The starting design was a 75-residue helical minibinder, modelled with its first and third helices against the strands of a Mor transcription activator domain-containing protein from Nostocaceae. Nothing was tested at the bench: all structures and effects on binding are a model's predictions.

Target sequence: MENSDISEVLPKTLKELNKLIGLDATLSLVERFGGSALYIPKSIKEGHKLSYLAYEHIELLVREFAGTFIYIPLCRAMEKSARNQQIAEKRQSGTIDALAKEFNLSRRYIWHLLKKEKDNNASEVND

Starting binder sequence: NPNEDLFAKGRYSRRELEEMFLDMASQIAEADGKTFDPDIMLRKLFSFGERESKAGRKVTINKVGREIHRILANQ

Co-folded model of the target and the binder:
Amino acid sequence: MENSDISEVLPKTLKELNKLIGLDATLSLVERFGGSALYIPKSIKEGHKLSYLAYEHIELLVREFAGTFIYIPLCRAMEKSARNQQIAEKRQSGTIDALAKEFNLSRRYIWHLLKKEKDNNASEVND
Amino acid sequence: NPNEDLFAKGRYSRRELEEMFLDMASQIAEADGKTFDPDIMLRKLFSFGERESKAGRKVTINKVGREIHRILANQ
Repeated sequence: MENSDISEVLPKTLKELNKLIGLDATLSLVERFGGSALYIPKSIKEGHKLSYLAYEHIELLVREFAGTFIYIPLCRAMEKSARNQQIAEKRQSGTIDALAKEFNLSRRYIWHLLKKEKDNNASEVND
Repeated sequence: NPNEDLFAKGRYSRRELEEMFLDMASQIAEADGKTFDPDIMLRKLFSFGERESKAGRKVTINKVGREIHRILANQ
């Protein structure tokens, strides 16, 4: 997956969702519901498992899919992206050793991921 | 894949289909404020799926969803 843009390798269903509700919302659906069929009710009420989504995204999903199921595939690229985002967020409150232990990854690999999440530049922290 | 045949040979085990069908039924039932007997639901859904498959038609996720709606409406 390192060799391609995440949007270029998305399954068709996830490409369609990305176009409809954007990448962040689609990532959240994969994280929460990957590998399962997700029912879109005609109305999504407070307390429904989809109510965490922004209102405009809920409306788009209902308009497009009301009364049907969407199959949310497992997506290794998106799962890794969500994991890597969590690692970057938790860096603020934890050490590289703690992150390596929590995510069951090597310290060097955690460091590698943090360099990539910082964007582009040669000013990244080196060994 | 929304268009995949759930009964295609070798695609899903019986147990995987059972888990999928009960989860789908639970989602619809919760939204509609209904309940169902899991054993009866599975029996009806497998009967439906096997009939469709023998007729040469794909059994997609949304065909199963429509059948669940029908089953819940008639209980």

From the binder's first helix, Met24 lay against target Phe69, Ile28 against Tyr39 and Phe69, and Ala31 against Tyr39 and the loop residue Pro41. Binder Gln27 touched both aromatic rings and hydrogen-bonded to target Lys49 and to the backbone of Ala37 and Tyr39. From the third helix, Ile61 rested on target Ala37, Phe69 and Tyr71. Binder Asn62 met target Thr68 and Phe69, hydrogen-bonding to the latter's backbone, and binder His69 both leaned on and hydrogen-bonded to target Tyr39. Each variant was built from the best design so far, termed the template, and compared with it.

The first variant, Y12F/D23R/M24I, was a far poorer predicted binder and could not be placed reliably on the target. Binder Tyr12, in a loop, had made no lasting contact, and Asp23 had only grazed target Ala37, whereas Met24 had lain on Phe69. Exchanging flexible methionine for branched isoleucine may have disturbed that fit, although the charge reversal at position 23 could also have contributed.

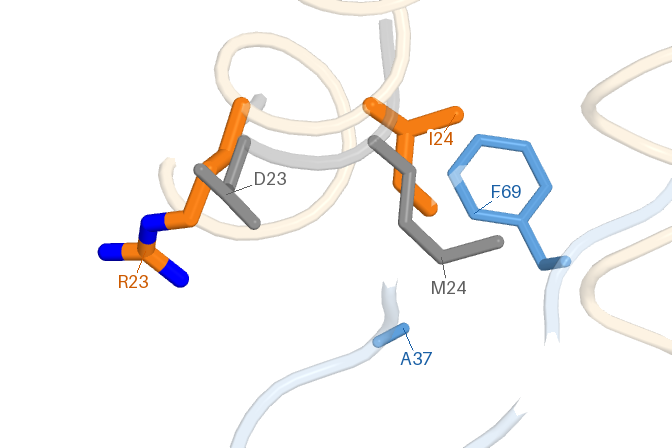
M24I and D23R beside target Ala37 and Phe69, with old side chains in gray, new ones in orange and target residues in blue. The close-ups each come from a single predicted structure, whose polar contacts are dashed; only those that persist from model to model count as bonds in the text.

With N1K/D23L/H69L, the modelled interface deteriorated sharply. Binder positions 1 and 23 gave up their faint contacts with target Tyr71 and Ala37, and Gln27 slipped off Phe69. Leucine at binder position 69 has no polar group to replace the histidine's hydrogen bond, and it scarcely reached target Tyr39, a plausible source of the loss.

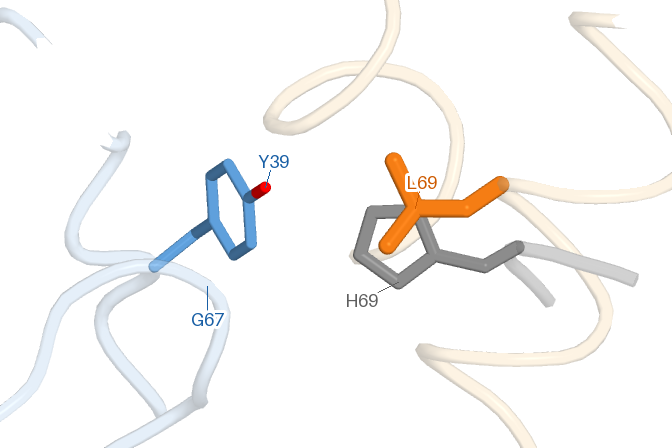
H69L with target Tyr39 and Gly67.

The single edit I28V gave a predicted gain and became the template. Valine, one carbon smaller, still lay against target Tyr39 and Phe69. Binder Gln27 lost its contact with Phe69, while Met24 now reached Ala37 as well. The smaller side chain may have let the first helix settle more comfortably over the rings, though the contacts alone did not establish this.

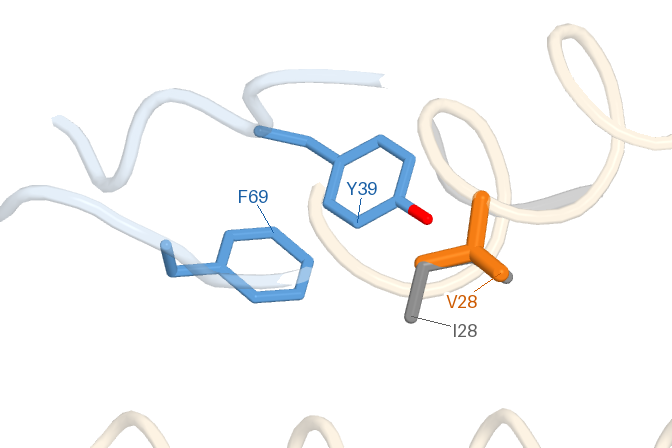
I28V against target Tyr39 and Phe69.

D23N/V28I/A73K produced a large predicted loss. Restoring isoleucine returned binder Gln27 to target Phe69 and drew Met24 off Ala37, undoing the previous shift. Asn23 brushed Ala37 as the aspartate had, and position 73, on the third helix, stayed clear of the target. The reversion probably accounted for part of the loss, but the contacts did not explain its full size.

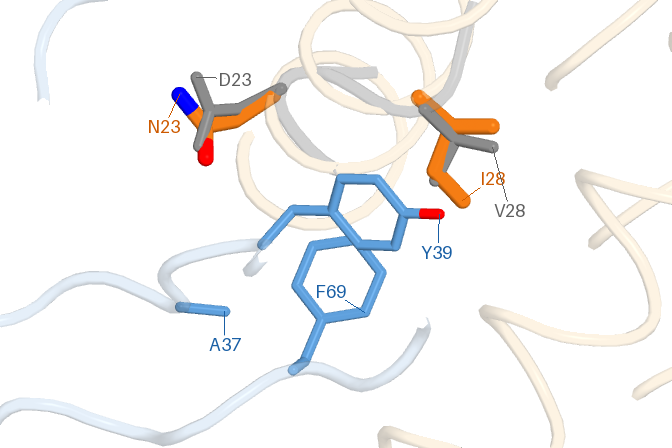
V28I and D23N near target Ala37, Tyr39 and Phe69.

M24V on its own made a much poorer predicted binder. Methionine had spanned target Ala37 and Phe69, whereas valine reached only Phe69. On the third helix, Asn62 gained a contact with target Thr68, but His69 no longer rested on Tyr39. A short side chain branched near the backbone apparently could not fill the space that methionine had occupied.

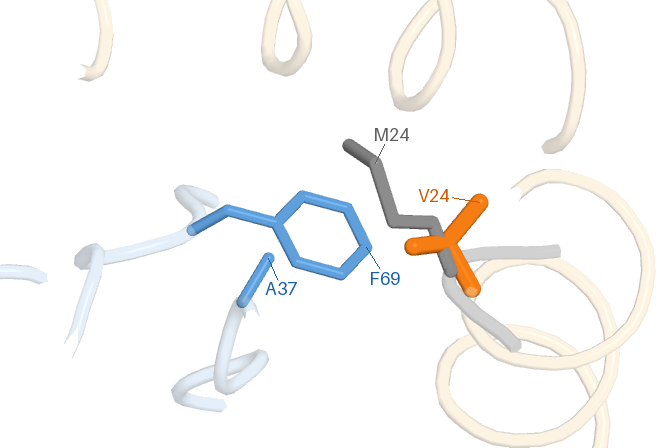
M24V beside target Ala37 and Phe69.

The modelled interface also deteriorated greatly with N1K/M24I/A31G. Binder Ile24 kept target Phe69 but missed Ala37. Glycine removed the methyl group that had sat on Tyr39 and Pro41, leaving only glancing contact with Pro41 and Ser43, while Lys1 grazed Tyr71 as before. Binder Ile61 came off target Ala37 and His69 stopped leaning on Tyr39. New contacts from Gln27 to target Phe69 and from Glu30 to target His48 evidently did not compensate. Either first-helix edit could have been responsible, and glycine also tends to destabilize helices.

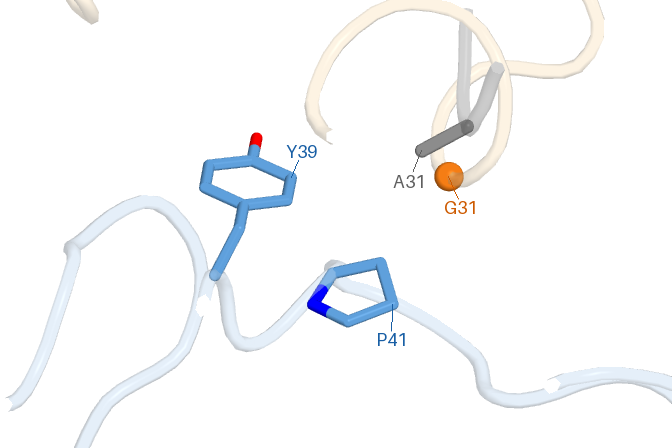
A31G with target Tyr39 and Pro41.

M24F/Q27E/V28Y brought a severe predicted loss, with no dependable binding mode. Two bulky rings replaced binder side chains that had fitted against target Ala37, Tyr39 and Phe69, and may have crowded that surface. Glutamate could in principle pair with target Lys49, but it lacks the amide NH₂ with which glutamine donates hydrogen bonds to a backbone. These effects could not be separated.

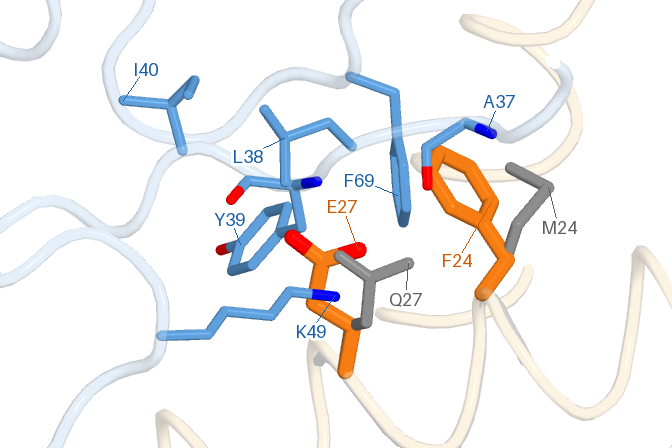
Q27E and M24F, with the variant laid onto the template's pose, among target Ala37, Tyr39, Lys49 and Phe69.

P2S/Q27I/A31I was likewise a far poorer predicted binder, and its position on the target was uncertain. Binder Pro2, in the N-terminal loop, had merely skimmed target Thr13. The helix edits seemed likelier causes, since isoleucine at 27 could make none of glutamine's side-chain hydrogen bonds, and isoleucine at 31 added bulk where alanine already touched target Tyr39 and Pro41.

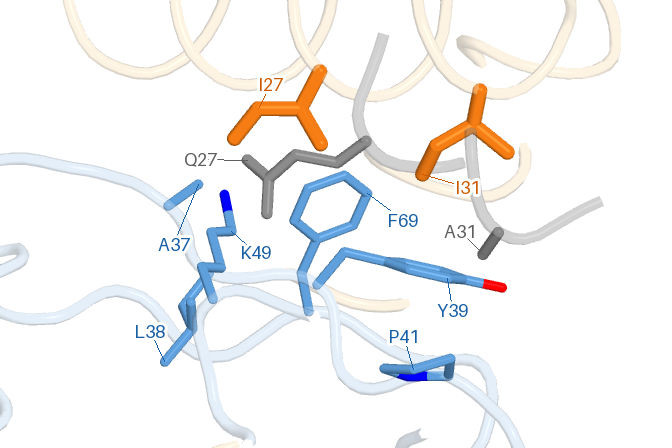
Q27I and A31I near target Ala37, Tyr39, Pro41 and Lys49.

For V28I/A31E/H69L, the result was a large predicted loss. Binder Glu31 retained the contacts with target Tyr39 and Pro41 and added a hydrogen bond to His48, and Ile28 still met both rings. Leu69, however, lost hold of target Tyr39, and binder Ile61 left Phe69. The new hydrogen bond apparently could not offset a loosened third helix and the return of the less favored isoleucine.

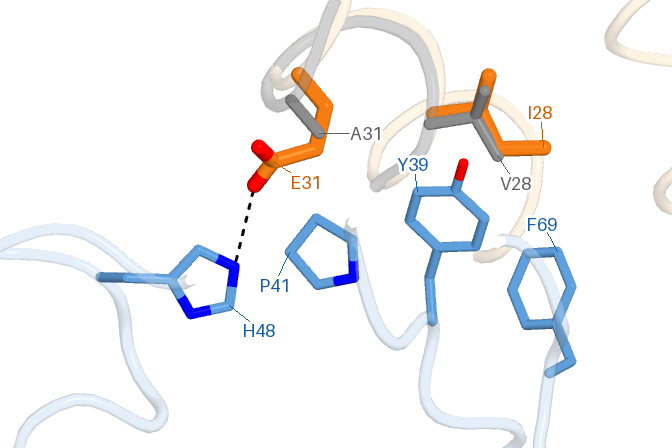
A31E and V28I with target Tyr39, Pro41, His48 and Phe69.

P2T/Q27N/N62E caused the modelled interface to deteriorate markedly. Binder Asn27, one methylene shorter than glutamine, kept its contact with target Tyr39 and its bond to Lys49 but lost the bonds to the Ala37 and Tyr39 backbone. Glu62 no longer bonded to the backbone of target Phe69, binder Met24 left Ala37, and Thr2 only brushed Thr13 and Tyr71. Both helices had thus lost backbone hydrogen bonds, suggesting that the length and chemistry of these amides mattered.

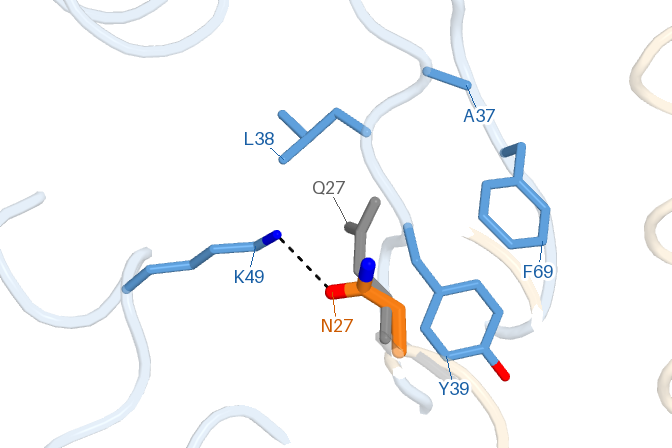
Q27N beside target Ala37, Tyr39 and Lys49.

N1Y/I61R/N62D yielded a much poorer predicted binder. On the third helix, Arg61 lay against target Tyr71 instead of covering Ala37 and Phe69. Asp62, similar in shape to asparagine but unable to donate a side-chain hydrogen bond, lost the link to the Phe69 backbone. Binder Tyr1 remained marginal beside target Tyr71, and Gln27 regained Phe69. Charged residues seemed ill suited to this nonpolar patch and its adjoining backbone, though neither was tried alone.

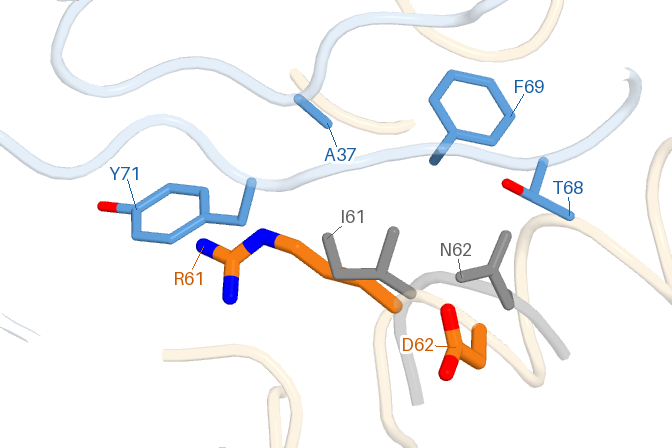
I61R and N62D with target Ala37, Thr68, Phe69 and Tyr71.

A steep predicted loss followed P2S/Q27S/H69Y, for which no trustworthy pose emerged. Serine at binder position 27 was probably too short to bridge the target backbone and Lys49, and tyrosine at 69 may have been too large to meet target Tyr39 as histidine had. The third edit replaced only the peripheral Pro2.

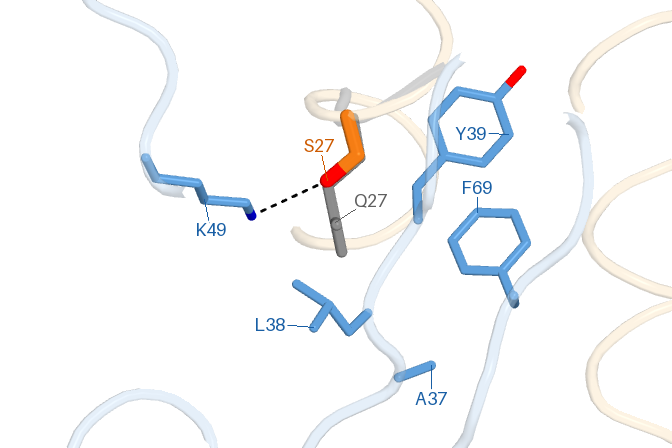
Q27S near target Ala37, Tyr39 and Lys49.

M24I, now made alone, was a far poorer predicted binder. Like valine, isoleucine held target Phe69 but lost Ala37. Binder Ile61 also left Ala37 and His69 ceased to rest on Tyr39, although Asn62 picked up Thr68. Since isoleucine is hydrophobic and close to methionine in size, shape was the likely problem. This edit may by itself have explained much of the loss in the two earlier variants containing it.

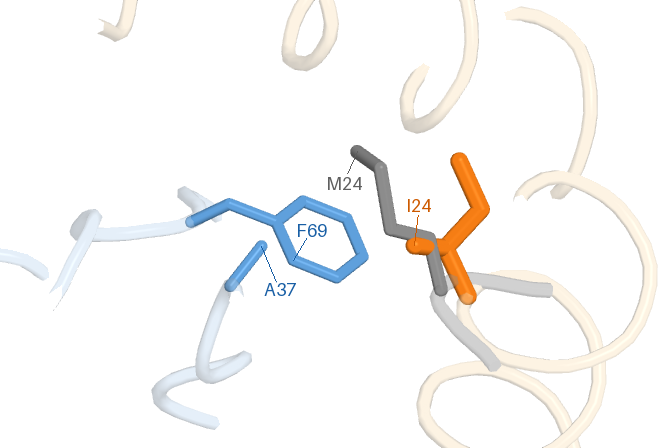
M24I with target Ala37 and Phe69.

With N3M/K34L/K63A the modelled interface improved, and this variant became the template. In the binder's N-terminal loop, Asn3 had made no stable contact, whereas Met3 lay against target Tyr71, a sensible pairing of a pliable nonpolar chain with an aromatic ring. Positions 34, in a loop, and 63, on the third helix, stayed away from the target before and after. The new contact offered the simplest explanation, but removing two lysines might have helped indirectly.

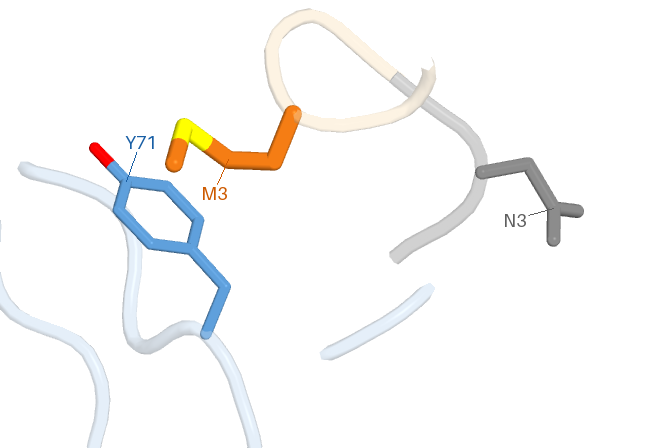
N3M beside target Tyr71, with the old binder laid onto the new pose.

N1D left predicted binding essentially unchanged and was not retained. Binder Asn1 had no persistent contact in this template, and aspartate only grazed target Tyr71. The chain end probably engaged the target too little for the added charge to matter.

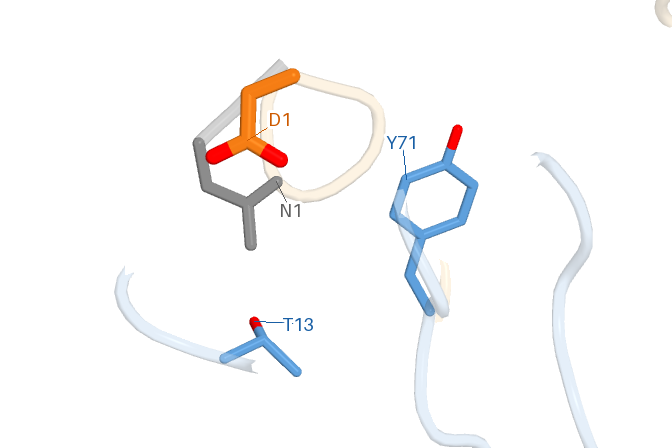
N1D near target Thr13 and Tyr71.

M24K/Q27F/A31N led to a large predicted loss and left the binder without a reliable placement. Lysine brought a charge to the position facing target Ala37 and Phe69, phenylalanine removed the amide that had bonded to the target backbone and Lys49, and asparagine put a larger polar group where alanine had met Tyr39 and Pro41. Any of these could have disrupted the interface.

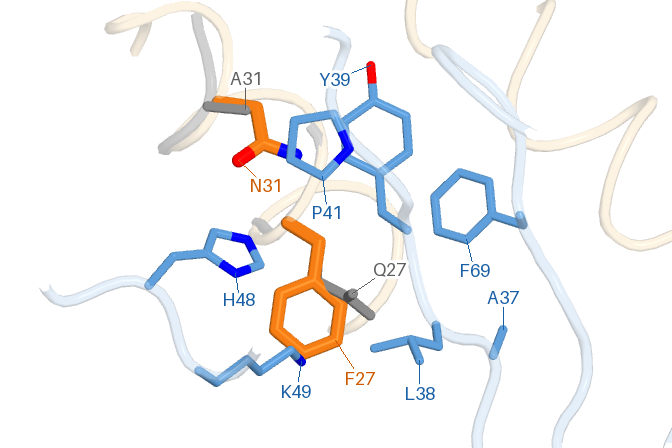
Q27F and A31N, with the variant laid onto the template's pose, near target Tyr39, Pro41, Lys49 and Phe69.

The best design overall carried N3M/I28V/K34L/K63A. It was a far better predicted binder than the starting design, and its interface was modelled with confidence.

Final binder sequence: NPMEDLFAKGRYSRRELEEMFLDMASQVAEADGLTFDPDIMLRKLFSFGERESKAGRKVTINAVGREIHRILANQ

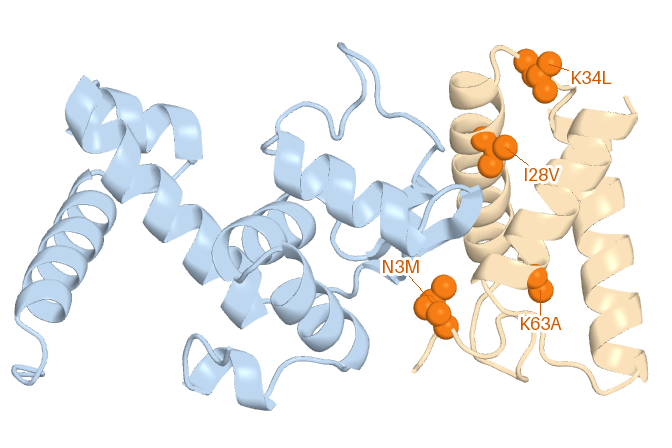
The whole final complex, with the target in pale blue, the binder in pale orange and side chains that differ from the start as orange spheres.

Against this target, the predictions favored close nonpolar cover of Ala37, Tyr39 and Phe69, combined with hydrogen bonds to the strand backbone. Single edits gave the firmest evidence: binder position 24 preferred long, unbranched methionine to valine or isoleucine, and position 28 preferred valine to isoleucine.

The remaining preferences were inferred from combined edits. They pointed to glutamine at binder position 27, reaching target Lys49 and the Ala37 and Tyr39 backbone, and asparagine at 62, bonding to the Phe69 backbone. They also favored small alanine at 31 beside target Tyr39 and Pro41, hydrophobic isoleucine at 61 over Ala37 and Phe69, and histidine at 69, which in the final model bonded to Tyr39 and the Gly67 backbone. Methionine at binder position 3 appeared to extend the interface usefully to target Tyr71. The models argued against adding bulk or charge over the central nonpolar patch, and against replacing the hydrogen-bonding residues, even with close chemical relatives.